# Side-chain substitutions in a nanobody modelled against a carbon-nitrogen hydrolase

The starting design was a nanobody that sat against a largely loop-built surface of its target, a carbon-nitrogen hydrolase family protein from Eubacteriales. All structures and binding outcomes were computed, with no affinity measurements behind them.

Target sequence: MTRIAAASIRIRDGDISANLAEMENAARRAKEAGAELCCFGECALQGFNCLDWHFEDDRIVGVSVESDPFRALCSLSREIGIDLLFGFIEREGESLYSSCALLSGGRLFHLYRRVSRGWKEYGKTDGHYREGDEILPFDYRGMRCLVALCGDIWDDTADRFRLSGIDLLLWPVYVCYSPVDWEGGIEAEYAEKAAEFAPKTVLINSIGTLDGNPDAFGGCAFFEDGKTSARLPMNEEGILLIDL

Starting nanobody: QVQLVESGGGSVQAGGSLRLSCAASGYKYTPLDMGWFRQAPGKEREGVAALRNSGSTTYYADSVKGRFTVSLDNAKNTVYLQMNSLKPEDTALYYCAATRDGGSLKSWGYYWQYWGQGTQVTVSA

Computed backbone of the complex, before any changes:
Amino acid sequence: MTRIAAASIRIRDGDISANLAEMENAARRAKEAGAELCCFGECALQGFNCLDWHFEDDRIVGVSVESDPFRALCSLSREIGIDLLFGFIEREGESLYSSCALLSGGRLFHLYRRVSRGWKEYGKTDGHYREGDEILPFDYRGMRCLVALCGDIWDDTADRFRLSGIDLLLWPVYVCYSPVDWEGGIEAEYAEKAAEFAPKTVLINSIGTLDGNPDAFGGCAFFEDGKTSARLPMNEEGILLIDL
Amino acid sequence: QVQLVESGGGSVQAGGSLRLSCAASGYKYTPLDMGWFRQAPGKEREGVAALRNSGSTTYYADSVKGRFTVSLDNAKNTVYLQMNSLKPEDTALYYCAATRDGGSLKSWGYYWQYWGQGTQVTVSA
């Protein structure tokens, strides 16, 4: 029996220090609740709207796996005694990716780079802004896991995620549905879609803004066999505990 | 198969108006965002106006703010683009597009899953 926490936090674009503090608070609460893993949404470290699509600015926002902010997350994981999964804008040399890291034992355990195109502005971005090219399942705590980021399983890349033997899909997103639309049918559509890829899915969204206005309303969901088994309500920061 | 069918294009003199329509059908999952893009000869395709399926949020390119209005008629599954005070610079092939990605509308370059064939708008001086 593995307890996982999905954390919906308020992200602040371009403010890594604020986002790290939010992640620490959620991770400590998750540990106190007996969770072994705390999961955050797409681009949680920098905020989804953190890039302006000019590489000289954006390279400074990007975080490498050997940088101080990444090491701070590794240290946090060790200090609290909880594994972490989070989305971030990754910098590797002169390349930027939308990535998801799983930290275990305070070290990078799995790194996934988003293969679908929905994270960047194609009309403004050059070859520094790259999609990943690998979709690799991994074994974690007795489960065969797969990570997908947001549009990965809606877009023309979706077929690449239809792999045999997947037990758990971990699905960090940044989606901007209003609570009315989400509860009124879109969540059920997401649950049905997730079932194409795994019998169990953890979806994690963040609360975000764009130009001072509400943009994403957060929430988390646990999907089983095409239906929502548990959810964290939108509009409030919190954690959803899931026993697997 | 998802189909997006534009109509309402044509020729008009500067200062005139046109209303474009985009009828959507054939989708299993309701598109989250619908929008209008345009491509002038020799230029790259650009975003014009977009909205959430609920109609709660709309976005406009700076070049069309105050002149164009995007709207949704849920009963007809139709998105409209009302174009007023047209200028020769608005001459382009106008495309309807839709996506299920659910992301922010900050970027017009995001991957849009479904595209219409386009309807021509020509604005004479």

Numbering runs sequentially along each chain and follows no antibody scheme. The binder's CDR3 supplied most contacts, including salt bridges from Arg100 to target Glu189 and from Asp101 to target Arg114. CDR1 lay against target Trp154 and Tyr177, and CDR2 against target Cys176 and Leu210. Each candidate carried binder substitutions and was compared with the baseline, the best design up to that point.

## Tyrosine 29 to phenylalanine, serine 107 to aspartate, tyrosine 111 to asparagine

In CDR1, Tyr29 rested against target Trp154, Glu189 and Glu192. In CDR3, Ser107 hydrogen-bonded to target Glu121, and Tyr111 contacted target Arg117 and Asp155. The candidate underperformed severely in silico and had no reliable pose. Aspartate may have repelled Glu121, although the three substitutions could not be separated.

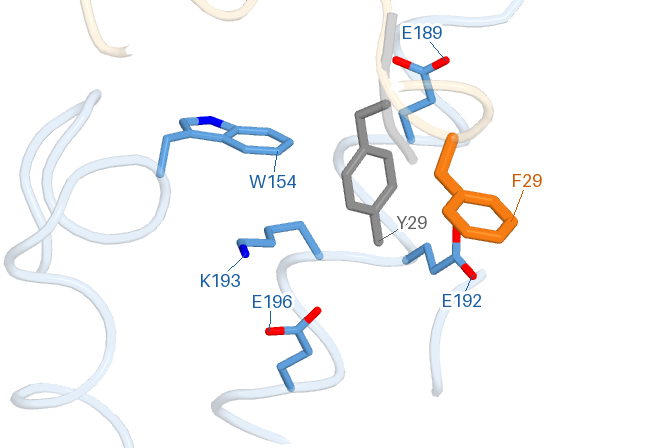
Tyrosine 29 to phenylalanine is overlaid on the baseline pose near target Trp154, Glu189 and Glu192, with the old side chain gray, the new one orange and target residues blue. Here and below, any dashes link polar atoms that lie close in one sampled model; the description keeps to bonds found in a majority of the models.

## Glutamine 113 to leucine

Gln113, late in CDR3, hydrogen-bonded to the backbone of target Trp154. The substitution was predicted to be highly damaging, and no convincing complex emerged. Leucine's side chain cannot hydrogen-bond, suggesting that the polar amide mattered.

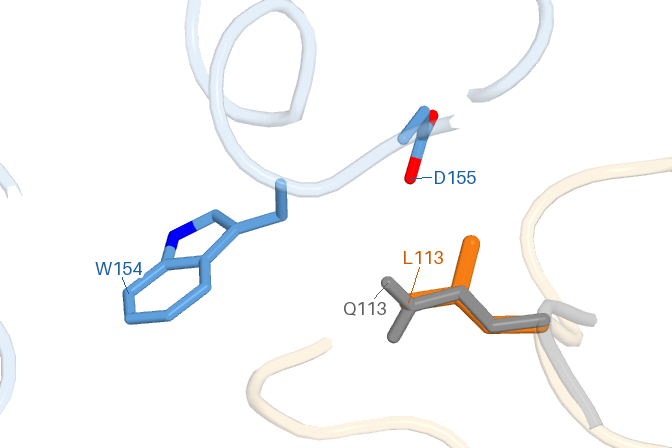
Glutamine 113 to leucine is overlaid on the baseline pose beside target Trp154 and Asp155.

## Serine 104 to proline, serine 107 to phenylalanine, tyrosine 111 to methionine

Within CDR3, Ser104 touched target Phe48, while Ser107 still engaged target Glu121 and Tyr111 target Arg117 and Asp155. Together the substitutions were predicted to boost binding, and the candidate became the baseline.

In a shifted pose, Pro104 nestled against target Phe48, Tyr174 and Cys176, whereas Phe107 had no persistent contact and Met111 only grazed Asp155. Binder Asp33 and Arg100 gained hydrogen bonds to target Tyr177, and the Asp101 salt bridge disappeared. Proline's rigid, nonpolar ring plausibly suited this hydrophobic patch, but its contribution was not isolated.

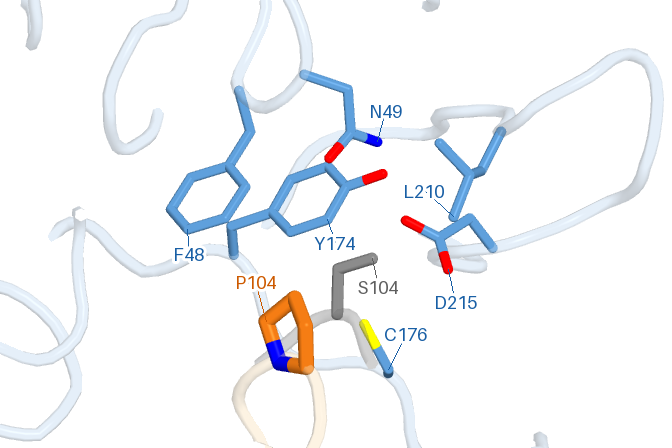
Serine 104 to proline is shown among target Phe48, Tyr174 and Cys176.

## Arginine 100 to tryptophan

Arg100 of CDR3 lay against target Trp154, Tyr177, Ile186 and Tyr190 and formed a salt bridge with Glu189. Tryptophan was predicted to diminish binding sharply, leaving the placement uncertain. A rigid, neutral ring probably could not replace a flexible chain that both packed against aromatics and paired with an acid.

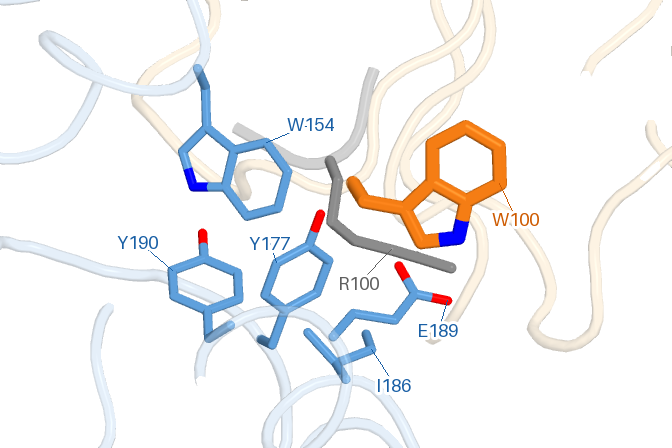
Arginine 100 to tryptophan is overlaid on the baseline pose near target Trp154, Tyr177, Glu189 and Tyr190.

## Tyrosine 110 to glycine

Tyr110 of CDR3 leaned on target Arg117 and Tyr122 and shared a backbone hydrogen bond with Asp156. This candidate underperformed in silico. Gly110 merely brushed target Lys120, Glu121 and Tyr122, and the pose moved, restoring the Asp101 salt bridge but breaking the bond between binder Asp33 and target Tyr177. Lost ring packing and a looser loop were likely causes.

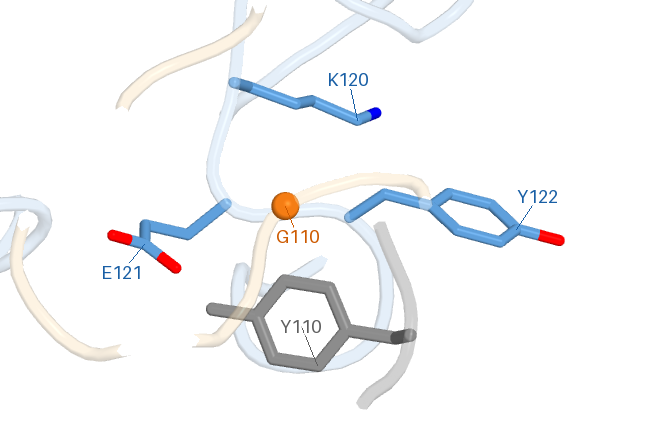
Tyrosine 110 to glycine appears near target Lys120, Glu121 and Tyr122, with the old binder overlaid on the new pose.

## Aspartate 33 to serine, proline 104 to tyrosine, lysine 106 to arginine

Asp33 of CDR1 hydrogen-bonded to target Tyr177. In CDR3, Pro104 occupied the target's Phe48 patch and Lys106 formed a salt bridge with target Glu121. The combination was predicted to be very damaging and gave no dependable pose. Arginine preserved the charge, so crowding by tyrosine or loss of the aspartate seemed likelier explanations.

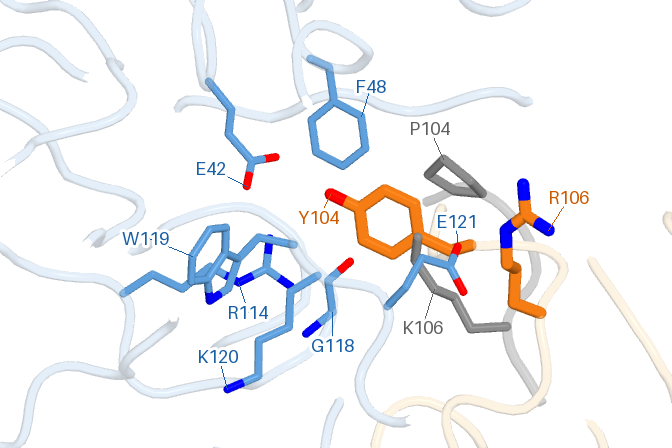
Proline 104 to tyrosine and lysine 106 to arginine are overlaid on the baseline pose near target Phe48, Trp119 and Glu121.

## Arginine 100 to asparagine, glycine 102 to alanine, tyrosine 110 to phenylalanine

In CDR3, Arg100 paired with target Glu189, Gly102 made a backbone hydrogen bond with target Cys176, and Tyr110 contacted target Arg117 and Tyr122. The candidate underperformed by a wide margin in silico and could not be placed reliably. Asparagine lacks arginine's reach and charge, which may have sufficed, though the added methyl or missing hydroxyl could have contributed.

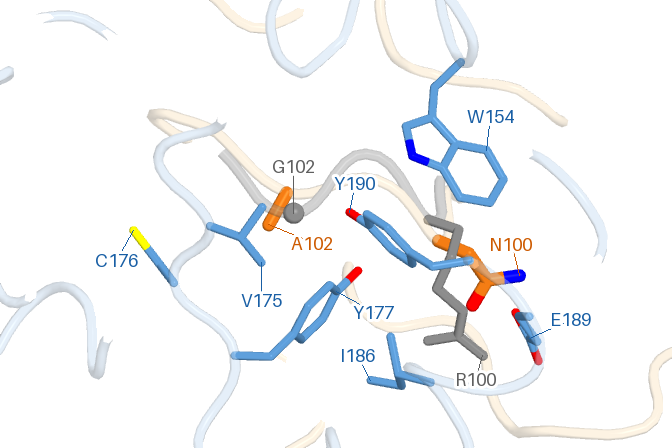
Arginine 100 to asparagine and glycine 102 to alanine are overlaid on the baseline pose near target Cys176, Tyr177 and Glu189.

## Threonine 30 to aspartate, threonine 99 to asparagine, glutamine 113 to leucine

Thr30 of CDR1 skimmed target Gly184 and Ile186. In CDR3, Thr99 lightly touched target Tyr177, and Gln113 rested on target Trp154. These substitutions were predicted to diminish binding greatly, and no credible pose resulted. Leucine 113 had already been damaging alone, so little could be inferred about the threonines.

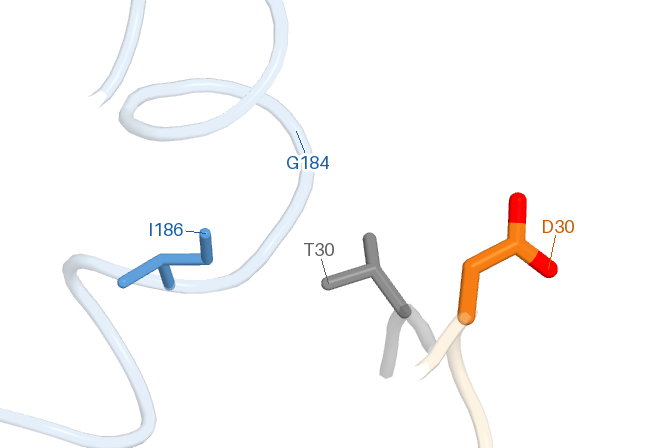
Threonine 30 to aspartate is overlaid on the baseline pose beside target Gly184 and Ile186.

## Leucine 32 to histidine

Leu32 of CDR1 had no lasting target contact in the baseline. Histidine was predicted to be advantageous and was carried into the new baseline.

His32 settled against target Val175, Cys176 and Tyr177 and hydrogen-bonded to the Cys176 backbone. As the pose adjusted, binder Thr30 gained a backbone hydrogen bond to target Tyr177, while binder Lys28 lost a salt bridge to target Glu192. The imidazole probably suited this loop because it could both pack and satisfy a backbone polar group.

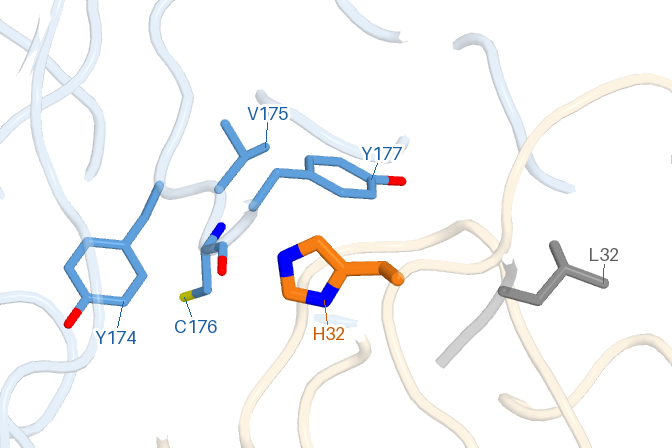
Leucine 32 to histidine appears beside target Val175, Cys176 and Tyr177, with the old binder overlaid on the new pose.

## Lysine 106 to arginine, tyrosine 110 to glycine, tryptophan 112 to alanine

In CDR3, Lys106 touched target Glu121, Tyr110 lay against target Arg117 and Tyr122, and Trp112 had no consistent target contact. The set was predicted to be severely damaging, with no well-defined complex. Glycine 110 had been unfavorable before, and removing a second aromatic side chain may have further destabilized the loop.

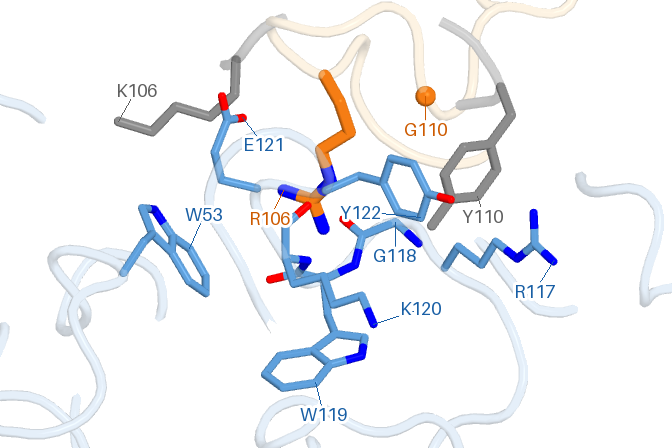
Lysine 106 to arginine and tyrosine 110 to glycine are overlaid on the baseline pose near target Arg117, Glu121 and Tyr122.

## Histidine 32 to phenylalanine, threonine 57 to asparagine, tryptophan 108 to phenylalanine

His32 of CDR1 bonded to the target's Cys176 backbone. Thr57 of CDR2 touched target Leu210 and hydrogen-bonded to Asp215 and the Pro214 backbone, while Trp108 of CDR3 covered target Glu121 and Tyr122. In silico, the candidate underperformed heavily. The pose shifted, Phe32 and Asn57 held no stable contacts, and Phe108 scarcely reached Glu121. Weakened contacts in all three loops probably shared the responsibility.

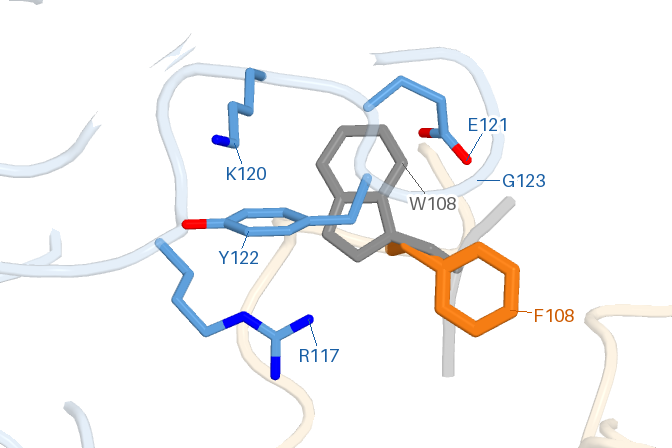
Tryptophan 108 to phenylalanine is shown near target Glu121 and Tyr122.

## Glycine 109 to phenylalanine

Gly109 of CDR3 made no regular contact with the target. Phenylalanine was predicted to diminish binding substantially. It found no partner either, and in the altered pose binder Asp101, Pro104 and Phe107 lost contacts with target Gly151, Phe48 and Glu121, respectively. Glycine may have permitted a loop shape that the bulky residue disrupted.

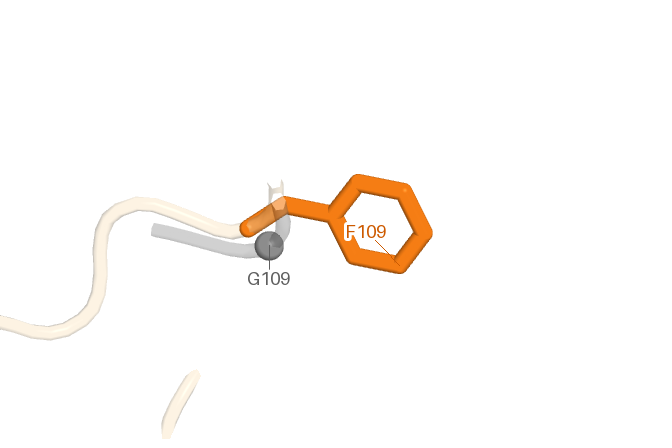
Glycine 109 to phenylalanine appears with the old binder overlaid on the new pose and no target residue close enough to draw.

## Proline 31 to leucine, histidine 32 to phenylalanine, methionine 111 to tyrosine

In CDR1, Pro31 grazed target Tyr177 and His32 engaged target Val175 through Tyr177. Met111 of CDR3 touched target Gly118. This candidate underperformed markedly in silico and lacked a trustworthy pose. Phenylalanine could not supply histidine's hydrogen bond, a plausible cause, although it was never tested alone.

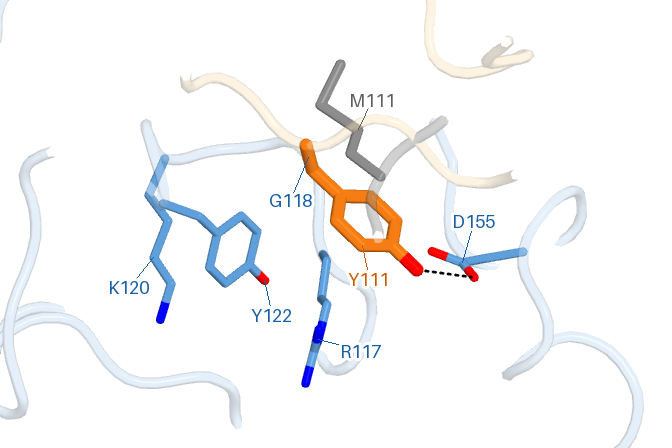
Methionine 111 to tyrosine is shown near target Arg117, Gly118 and Asp155.

## Asparagine 53 to arginine

Asn53 of CDR2 made only glancing contact with target Tyr177 and Asp181. The substitution was predicted to be strongly damaging. Arg53 formed no lasting contact despite the nearby acid, and the pose shifted, detaching binder Thr30 from target Tyr177, Ile186 and Glu189. The longer side chain may have been hard to accommodate.

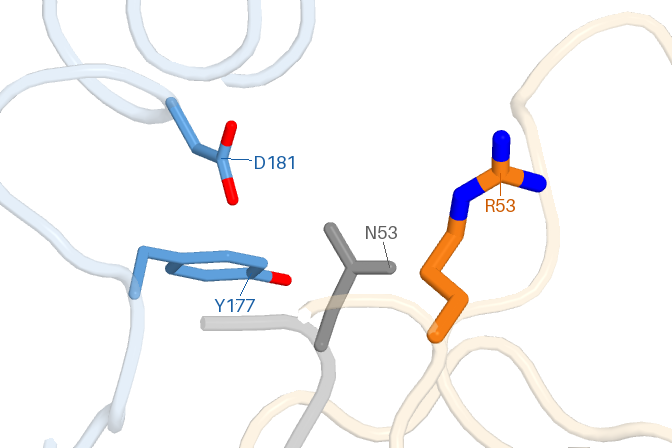
Asparagine 53 to arginine is shown beside target Tyr177 and Asp181.

## Threonine 30 to histidine, proline 31 to isoleucine, arginine 100 to methionine

In CDR1, Thr30 hydrogen-bonded to target Tyr177 and Glu189, and Pro31 brushed Tyr177. Arg100 of CDR3 bonded to the same two residues and packed against target Trp154 and Tyr190. The substitutions were predicted to diminish binding.

After a change in pose, His30 kept a backbone bond to Glu189 and contact with target Ile186, Ile31 had no steady partner, and Met100 retained only Trp154. Binder His32 also lost its hydrogen bond. Methionine seemed to preserve some of arginine's packing without its polar interactions.

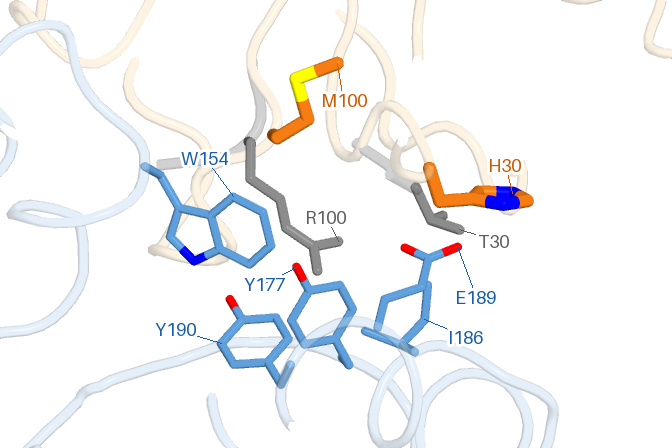
Threonine 30 to histidine and arginine 100 to methionine are shown among target Trp154, Tyr177, Ile186 and Glu189.

## Aspartate 33 to alanine

Asp33 of CDR1 no longer contacted the target consistently in this baseline. Alanine was predicted to be highly damaging. It made no contact itself, yet binder Asp101 and Phe107 lost hydrogen bonds to target Gly151 and Glu121. Direct contacts did not explain this result, and Asp33 may have supported CDR3 from within the nanobody.

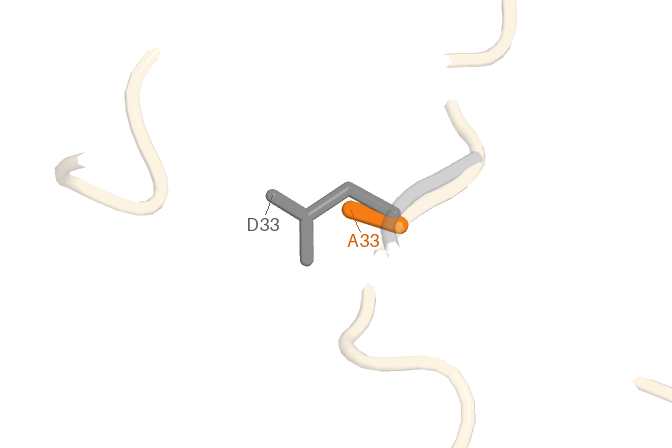
Aspartate 33 to alanine is shown with no target residue close enough to draw.

## The resulting design

The best design combined leucine 32 to histidine, serine 104 to proline, serine 107 to phenylalanine and tyrosine 111 to methionine. It greatly outperformed the starting nanobody in silico, although its interface was modelled with only moderate confidence.

Final nanobody: QVQLVESGGGSVQAGGSLRLSCAASGYKYTPHDMGWFRQAPGKEREGVAALRNSGSTTYYADSVKGRFTVSLDNAKNTVYLQMNSLKPEDTALYYCAATRDGGPLKFWGYMWQYWGQGTQVTVSA

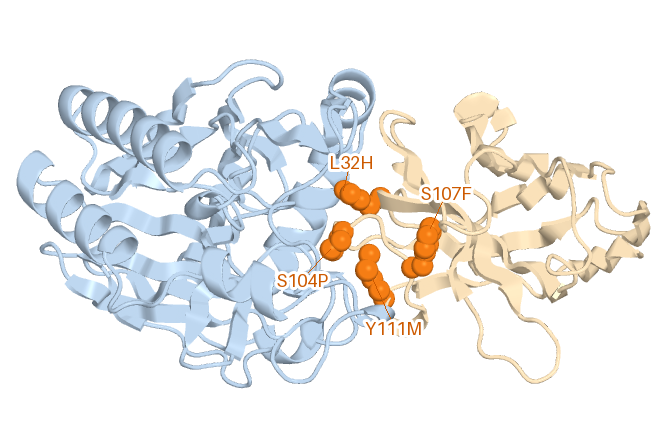
The final complex shows the target in pale blue, the binder in pale orange and the substituted side chains as orange spheres.

## What the target wants from a binder

The predictions favored side chains that combined packing with polar bonds: histidine at binder position 32 against target Val175 through Tyr177, arginine at 100 reaching target Trp154, Tyr190 and Glu189, and glutamine at 113 beside the target's Trp154 backbone. They also favored an aromatic residue at 110 against target Arg117 and Tyr122.

Less direct evidence supported compact, nonpolar proline at 104, which finally lay against target Phe48, Trp53, Trp119 and Lys120. The modelled interface also drew on binder Tyr29 and Thr30 around target Glu189, Arg52 and Thr57 at target Asp215, Asp101 at target Arg114, and Trp108 at target Tyr122.

The predictions argued against removing the charge at binder position 100, the polar group at 113 or the ring at 110, and against adding bulk at Asn53 or Gly109. They also favored keeping Asp33, a reminder that a residue with little target contact was not necessarily free to change.